# A nanobody against a bacterial acyl dehydratase

Target, a bacterial acyl dehydratase or one domain of it: MPPPVTRAMLALYAGASGDHNPIHIDSDAAVAAGLEDVIAHGMLSMAFLGRMLTARVPVEDLVSFRVTFRAPTPVHARPRCTARVVSVDPPADGSDGPRTARLDLTVRLEDGPVTVRGEAVVRLRDTGAVPAPPH

Starting nanobody: QVQLVQSGGGLVQAGGSLRLSCAASVRISSNVRMGWYRQAPGKQRELVADIVGEIFELYADSGKGRFTISRDNAKNTVYLQMNRLKPEDTAVYYCHALDVLGGKINAWGQGTQVTVSS

Backbone model:
Amino acid sequence: MPPPVTRAMLALYAGASGDHNPIHIDSDAAVAAGLEDVIAHGMLSMAFLGRMLTARVPVEDLVSFRVTFRAPTPVHARPRCTARVVSVDPPADGSDGPRTARLDLTVRLEDGPVTVRGEAVVRLRDTGAVPAPPH
Amino acid sequence: QVQLVQSGGGLVQAGGSLRLSCAASVRISSNVRMGWYRQAPGKQRELVADIVGEIFELYADSGKGRFTISRDNAKNTVYLQMNRLKPEDTAVYYCHALDVLGGKINAWGQGTQVTVSS
Repeated sequence: MPPPVTRAMLALYAGASGDHNPIHIDSDAAVAAGLEDVIAHGMLSMAFLGRMLTARVPVEDLVSFRVTFRAPTPVHARPRCTARVVSVDPPADGSDGPRTARLDLTVRLEDGPVTVRGEAVVRLRDTGAVPAPPH
Repeated sequence: QVQLVQSGGGLVQAGGSLRLSCAASVRISSNVRMGWYRQAPGKQRELVADIVGEIFELYADSGKGRFTISRDNAKNTVYLQMNRLKPEDTAVYYCHALDVLGGKINAWGQGTQVTVSS
């Protein structure tokens, strides 16, 4: 079961990011804005995808990373991050350098909507970042 | 040494479902990538899906949205749910655990035959 987005997580992220918009922190402000309760910063959801990518490749191998926000992430929601390999391509410059993978990215709330879509291009190394089968 | 014990394979008719399991002999940290590969006769072994922690999933294109990976850290077990199985999914499926942060784990399961009949 994925861990929930907590009020403490939102408060710590507000402090760390400097984004103090009350809809992320203050339930009364969120309700006045037409929400049921506070919602996560969009950038927090992007950070989950960033962590998913860097758990597999070093940040210097993240060639590109972009997202589109589709729906808010309410407090107590349980996000799940998914990457799907769309293609594996040779280096664009024609060199003998590493291949790249193009990834479709999704954040989906458990039993809920997609909140973020994205895409990334990552360089593939032959060292530990992608498992190799036994020789 | 970490050992990975697989179960859940077998023979199933096209359109059916199977759930593969892979249990680790010791506690596996959330930084260990666990995943599934498959190898059909005459083919190279290919990634099917992997997961880091319980929520960071990656899928190869070959499953076309029919497969779901999950992980239960309390049971040291990773699962592959395979739905709407097709004859081309016939292969030996291997579980893999790799510590990508410089740890000691790099282990493969024994392999589980999955056979999908038409």

Residues are numbered sequentially along each chain, not by an antibody scheme. All structures and outcomes here were computed by a model, and none was measured.

## The site

The starting nanobody bound, in the model, mainly through CDR2. Its I55, E57 and Y59 formed backbone hydrogen bonds with target C81, A83 and V85, like an extra strand on a sheet. Binder F56 rested against target R51, M52 and C81, while salt bridges joined binder D50 to target R56 and binder E57 to target R80. Framework residues R45 and W108 met the target's proline-rich tail.

Mutations always refer to the nanobody. Each design was built on, and compared with, the parent sequence, meaning the best one so far.

## CDR2 and the neighbouring loops

With I55M + V100T, predicted affinity rose sharply. I55 had lain against target P2 and R80, whereas M55 reached P3, F48, P79 and C81 and kept the backbone bond to C81. Binder F56 also gained target F48, though E54 lost a hydrogen bond to target R80. In CDR3, V100 had only grazed target A55, and T100 made no lasting contact. The long, unbranched methionine is therefore the likelier contributor, but it was not tested alone. Both mutations entered the parent sequence.

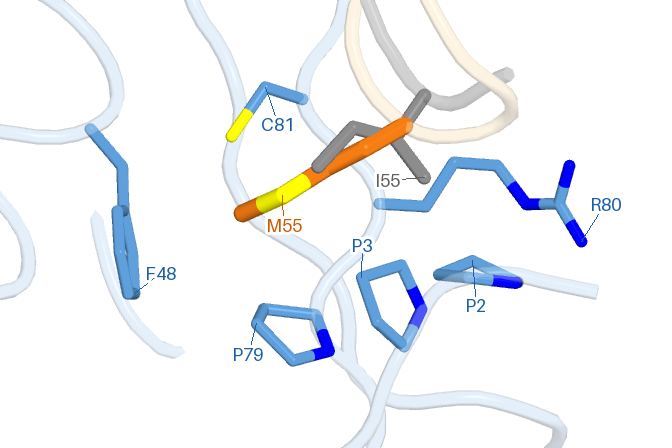
I55M among target P2, P3, F48, P79, R80 and C81, with the old side chain gray, the new one orange and target residues blue. Throughout, dashed lines are the polar contacts of just the one model drawn; the description keeps to bonds found in a majority of the models.

D50E + Y59G was far inferior by the score, and the model could not place the nanobody reliably. D50 had paired with target R56, and Y59 had covered target T82 while its backbone bonded to A83 and V85. Glutamate keeps the charge but may overshoot its partner, and glycine removes the ring and loosens a strand. Either could explain the result, and neither was kept.

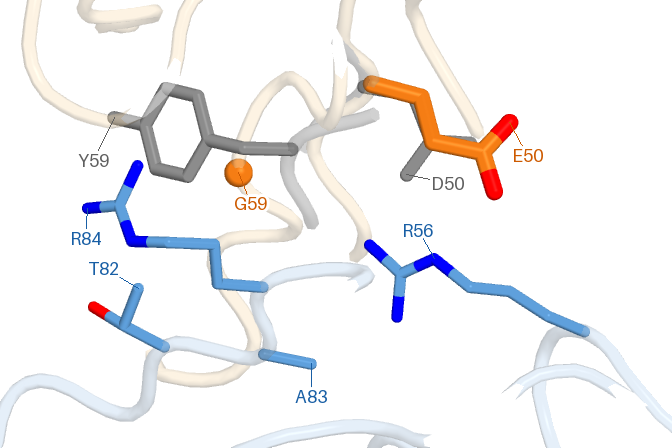
Y59G and D50E laid onto the parent's pose, near target R56, T82, A83 and R84.

V52I + E54G was predicted to bind much more weakly and was dropped. Isoleucine, like valine before it, only brushed target A55. E54 had rested on target M1 and hydrogen-bonded to its backbone, while G54 merely skimmed M1, P2 and R80. Losing that hold on the target's N terminus is a plausible cause.

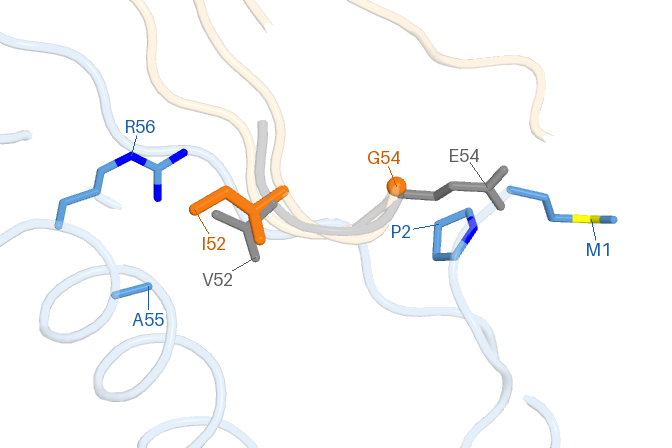
E54G and V52I with target M1, P2, A55 and R56.

For R33K + L58A, predicted affinity fell steeply, leaving no trustworthy model of the complex. R33, in CDR1, had been only loosely in touch with target A55 and R56, but L58 had nestled against target R56 and A83. Alanine is probably too small to fill that space. The parent sequence stood.

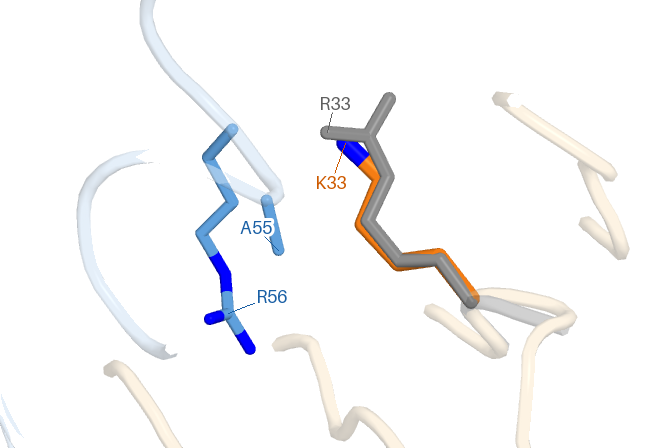
R33K laid onto the parent's pose, beside target A55 and R56.

D50S + F56A scored as far inferior, with no dependable binding geometry, and was discarded. Serine cannot supply the charge that met target R56. Alanine lacks the ring that had sat among target F48, R51, M52 and C81. A salt bridge and a hydrophobic anchor were removed together, so their costs cannot be separated.

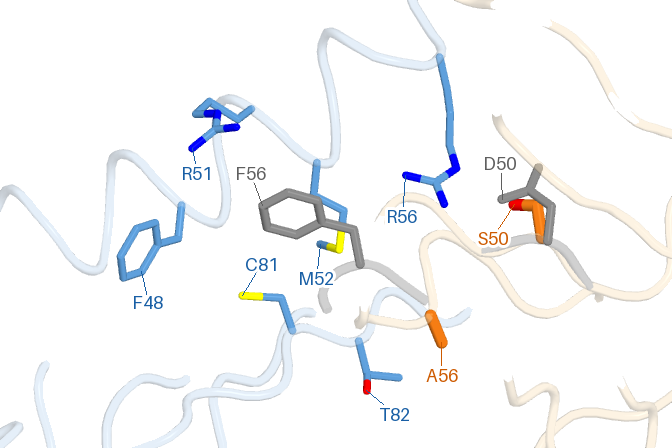
F56A and D50S laid onto the parent's pose, with target F48, R51, M52, R56, C81 and T82.

R33Y + Y59A was predicted to bind far more weakly, and its placement was uncertain. Alanine can still make the backbone bonds of position 59, but cannot cover target T82 as tyrosine did. A rigid ring at 33 might also crowd the area beside target A55 and R56. Neither mutation was carried forward.

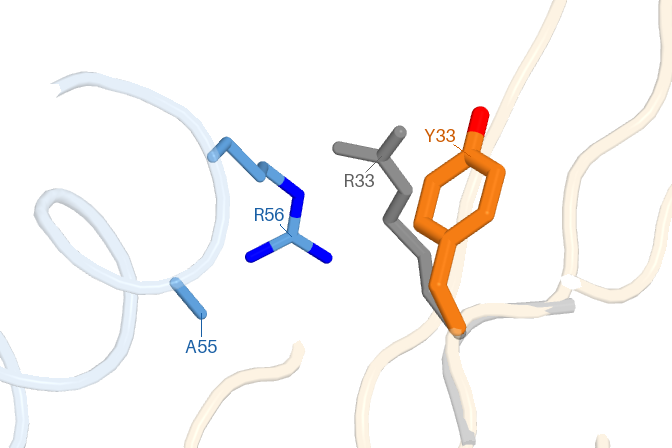
R33Y laid onto the parent's pose, next to target A55 and R56.

E54I + N106V brought a large fall in predicted affinity and was set aside. I54 lay against target M1, P2 and P3, but could not replace glutamate's hydrogen bond to M1. Binder V52 gained contact with target A55, while F56 lost target F48 and E57 lost its hydrogen bond to target T82. Position 106 had no stable contact either way. Extra hydrophobic surface at 54 apparently did not make up for these losses.

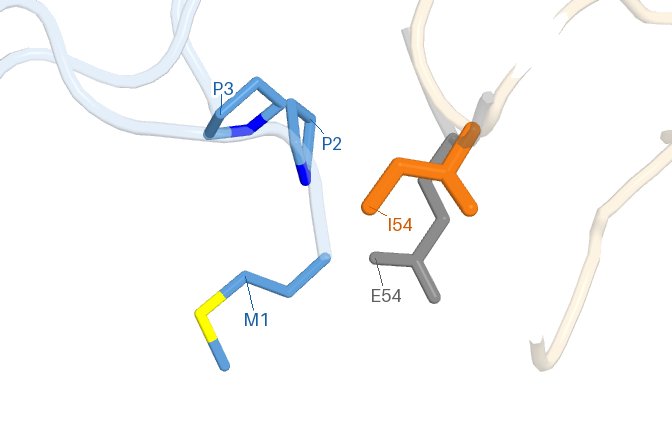
E54I against target M1, P2 and P3.

D50S + M55I was much inferior by the score and gave no reliable complex, so the parent sequence remained. Isoleucine at 55 had been compatible with a defined binding mode in the starting nanobody. That casts suspicion on losing the D50 salt bridge to target R56, on top of giving up methionine's reach.

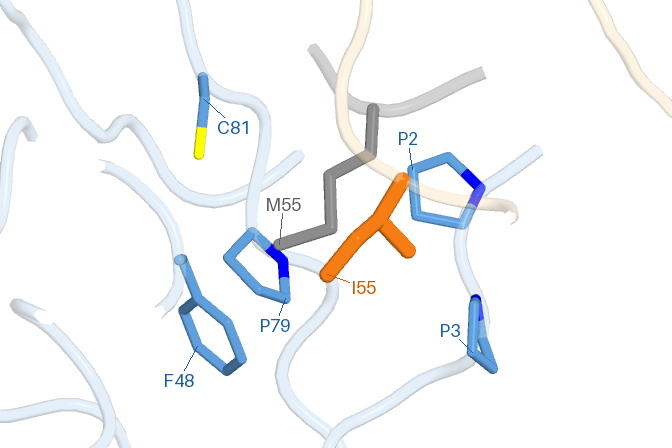
M55I with target P2, P3, F48, P79 and C81.

With V52G + Y59F, predicted affinity fell, though less steeply, and the design was not kept. F59 preserved the backbone bonds and the contact with target T82, and added R84. G52 lost valine's light touch on target A55 and R56. Binder E54 exchanged its hydrogen bond to target M1 for one to R80, and E57 settled against target T82. These contacts do not clearly explain the decline, although glycine may have made CDR2 more flexible.

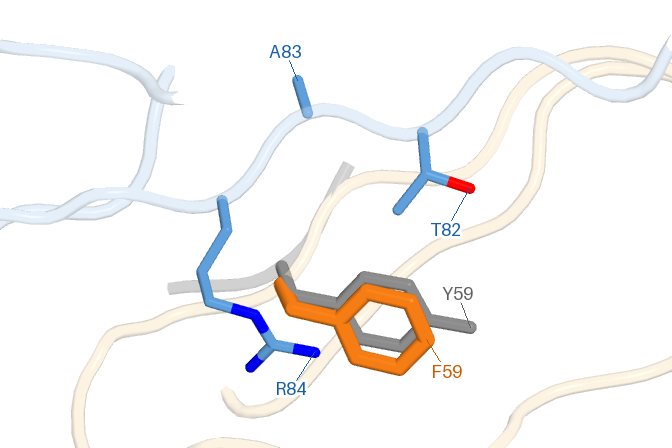
Y59F beside target T82, A83 and R84.

## The patch around target F48 and C81

F56V + Y59F was predicted to bind much more weakly, with no convincing placement, and was dropped. F59 had kept its strand pairing in the previous design, which points toward V56. A short, branched side chain probably cannot span target F48, R51, M52 and C81 as the ring did.

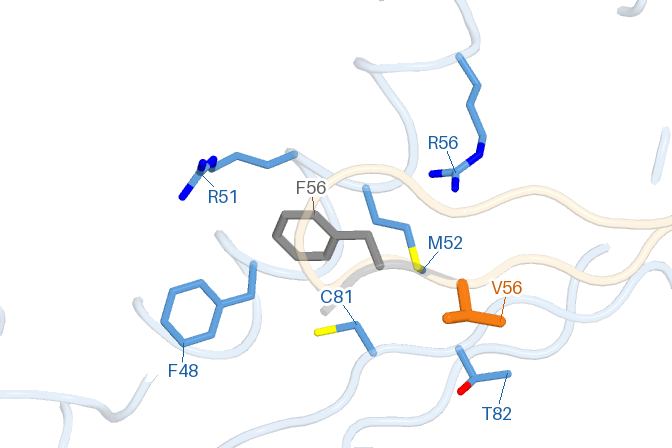
F56V laid onto the parent's pose, among target F48, R51, M52, R56, C81 and T82.

R33D + M55N proved far inferior by the score and was not adopted. N55 held the backbone bond to target C81, but its side chain lay against P2 and P3, without reaching F48 or P79. A short polar amide seems poorly suited to that nonpolar patch. D33 only grazed target R56, forming no salt bridge despite the opposite charges.

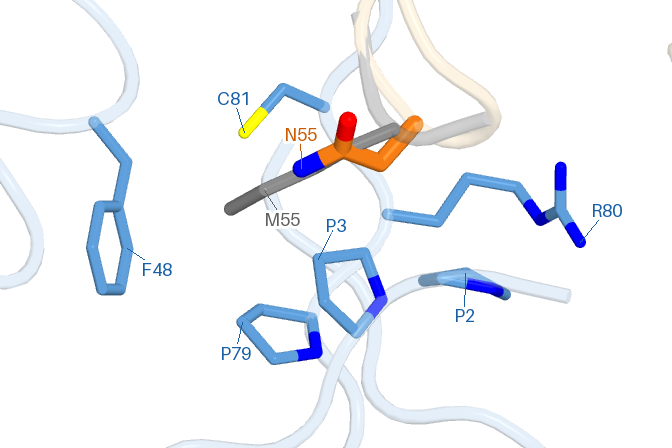
M55N with target P2, P3, F48, P79, R80 and C81.

After M55V + N106F, predicted affinity dropped heavily and the binding mode became uncertain. Valine is hydrophobic, but probably too short to follow methionine toward target F48 and P79. N106 had made no persistent contact, so the effect of a ring there is unclear. The parent sequence was retained.

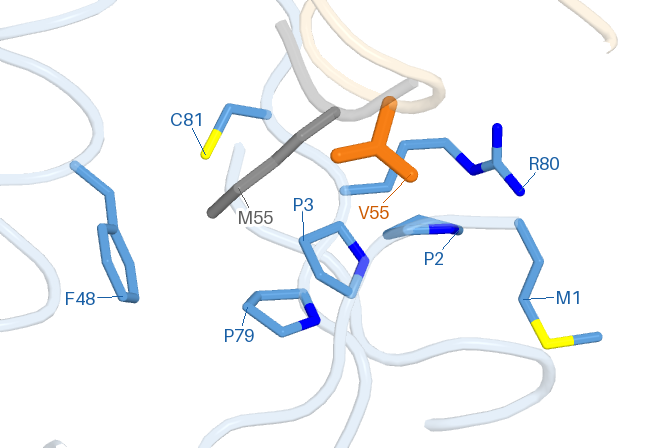
M55V laid onto the parent's pose, near target M1, P2, P3, F48, P79, R80 and C81.

M55W + E57N was predicted to bind far more weakly and was discarded. Despite its size, W55 touched target P2 and P3 and missed F48 and P79, suggesting that shape matters more than bulk here. Binder F56 lost target F48 too. N57 kept the backbone bonds to target C81 and A83, but gave up the salt bridge to R80 and the hydrogen bond to T82. Binder E54 regained a hydrogen bond to target R80, evidently too little to compensate.

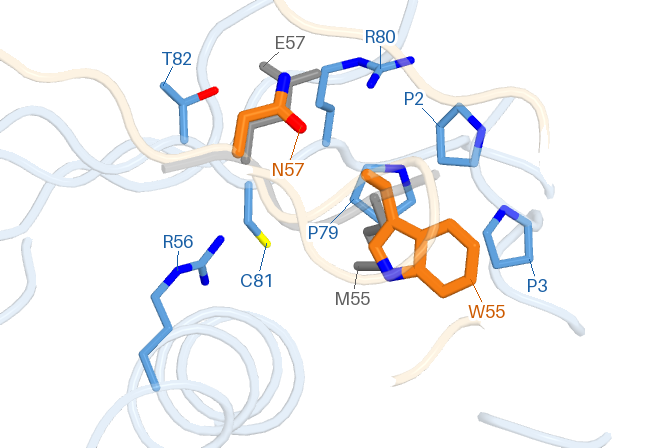
M55W and E57N with target P2, P3, R56, P79, R80, C81 and T82.

M55L + E57T came out far inferior by the score, and the model found no reliable arrangement. Leucine resembles methionine in size, but its fork may not fit the same route to target F48. Threonine has neither the charge nor the length that E57 used to engage target R80. Both mutations were left behind.

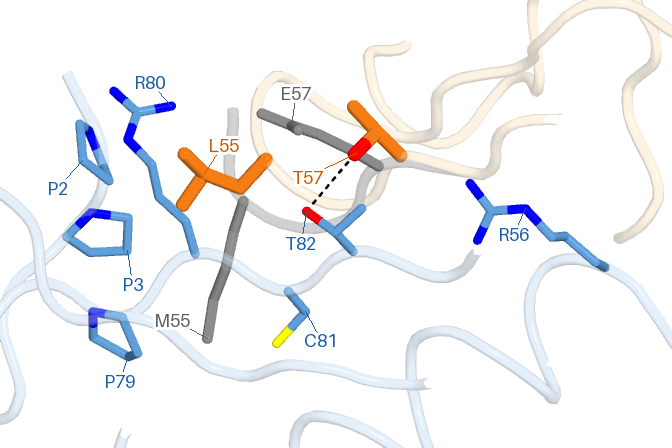
E57T and M55L laid onto the parent's pose, with target P2, P3, R56, P79, R80, C81 and T82.

Under M55I + F56L, predicted affinity fell sharply, and the parent sequence stayed. I55 rested against target P2 and P3. L56 retained target R51, M52 and C81 and the backbone hydrogen bond to R56, but neither new side chain reached target F48. Binder E54 also lost its packing with target M1, while V52 gained target A55. The result is consistent with F48 being a valuable contact.

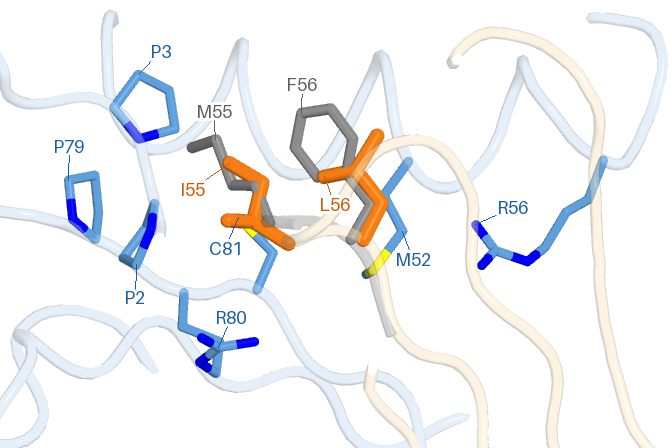
M55I and F56L with target P2, P3, M52, R56, P79, R80 and C81.

## The surroundings of target R56

R33K + L101R was predicted to bind more tightly and became the parent sequence. Where R33 had brushed target A55 and R56, K33 hydrogen-bonded to the backbone of target A129. Binder V52 also moved against target A55. Position 101, in CDR3, had no consistent contact before or after, so the credit cannot be assigned firmly. Lysine's acceptability here suggests that L58A was the main problem in the earlier R33K + L58A design.

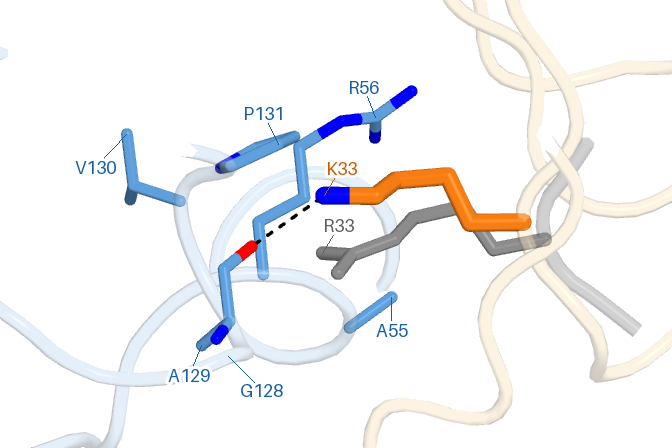
R33K with target A55, R56, G128, A129, V130 and P131.

With I51V + L58F, predicted affinity rose, and both mutations were kept. F58 preserved leucine's contacts with target R56 and A83 and extended to V85, while V51 lost isoleucine's faint contact with target R56. Binder D61 gained target V85, and E54 regained its backbone hydrogen bond to target R80.

There were costs: binder V52 lost target A55, M55 lost its packing with target C81, and F56 lost its backbone bond to target R56. K33 also ended up near the similarly charged target R56. Better filling by the ring at 58 is a reasonable explanation, and fits the poor result with alanine, but it was not isolated.

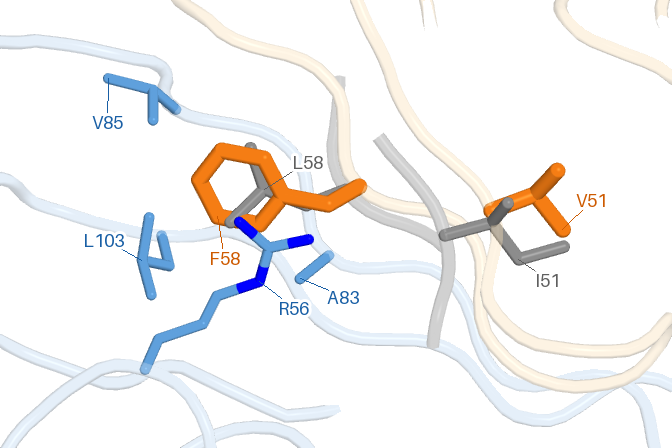
L58F and I51V with target R56, A83, V85 and L103.

## The whole interface

The best design carried R33K + I51V + I55M + L58F + V100T + L101R. It had a confidently modelled interface and was predicted to bind much more tightly than the starting nanobody.

Final nanobody: QVQLVQSGGGLVQAGGSLRLSCAASVRISSNVKMGWYRQAPGKQRELVADVVGEMFEFYADSGKGRFTISRDNAKNTVYLQMNRLKPEDTAVYYCHALDTRGGKINAWGQGTQVTVSS

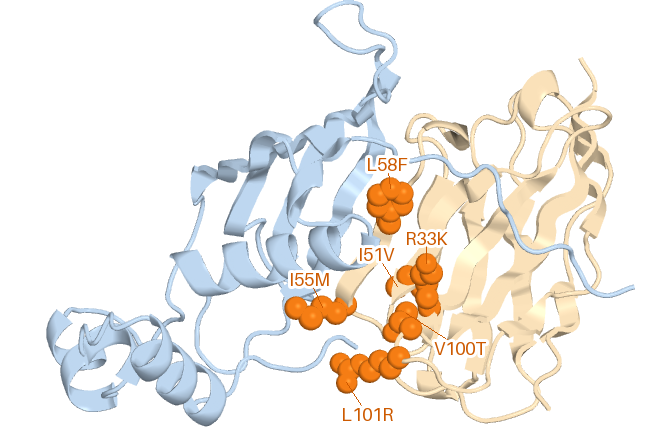
The final complex, with the target pale blue, the binder pale orange and the side chains that differ from the start as orange spheres.

The predictions favor a CDR2 whose backbone at 55, 57 and 59 pairs with target C81, A83 and V85, supported by framework R45 and W108 against the target's tail. Along that strand they favor flexible methionine at 55, reaching target P3, F48 and P79, and phenylalanine at 56, against target F48 and M52. An aromatic ring suits 58, beside target R56, A83 and V85, and tyrosine suits 59, over target T82. Acidic binder residues complete the fit: D50 for target R56, E57 for target R80 and T82, and E54 for target M1.

They disfavor branched, polar or oversized replacements at 55, smaller side chains at 56, 58 or 59, glycine at 52 or 54, and replacing those acids, even with glutamate at 50. Because mutations came in pairs, each preference is an inference. The least certain concern K33 and R101, which were accepted although they finished near the positive charges of target R56 and R51.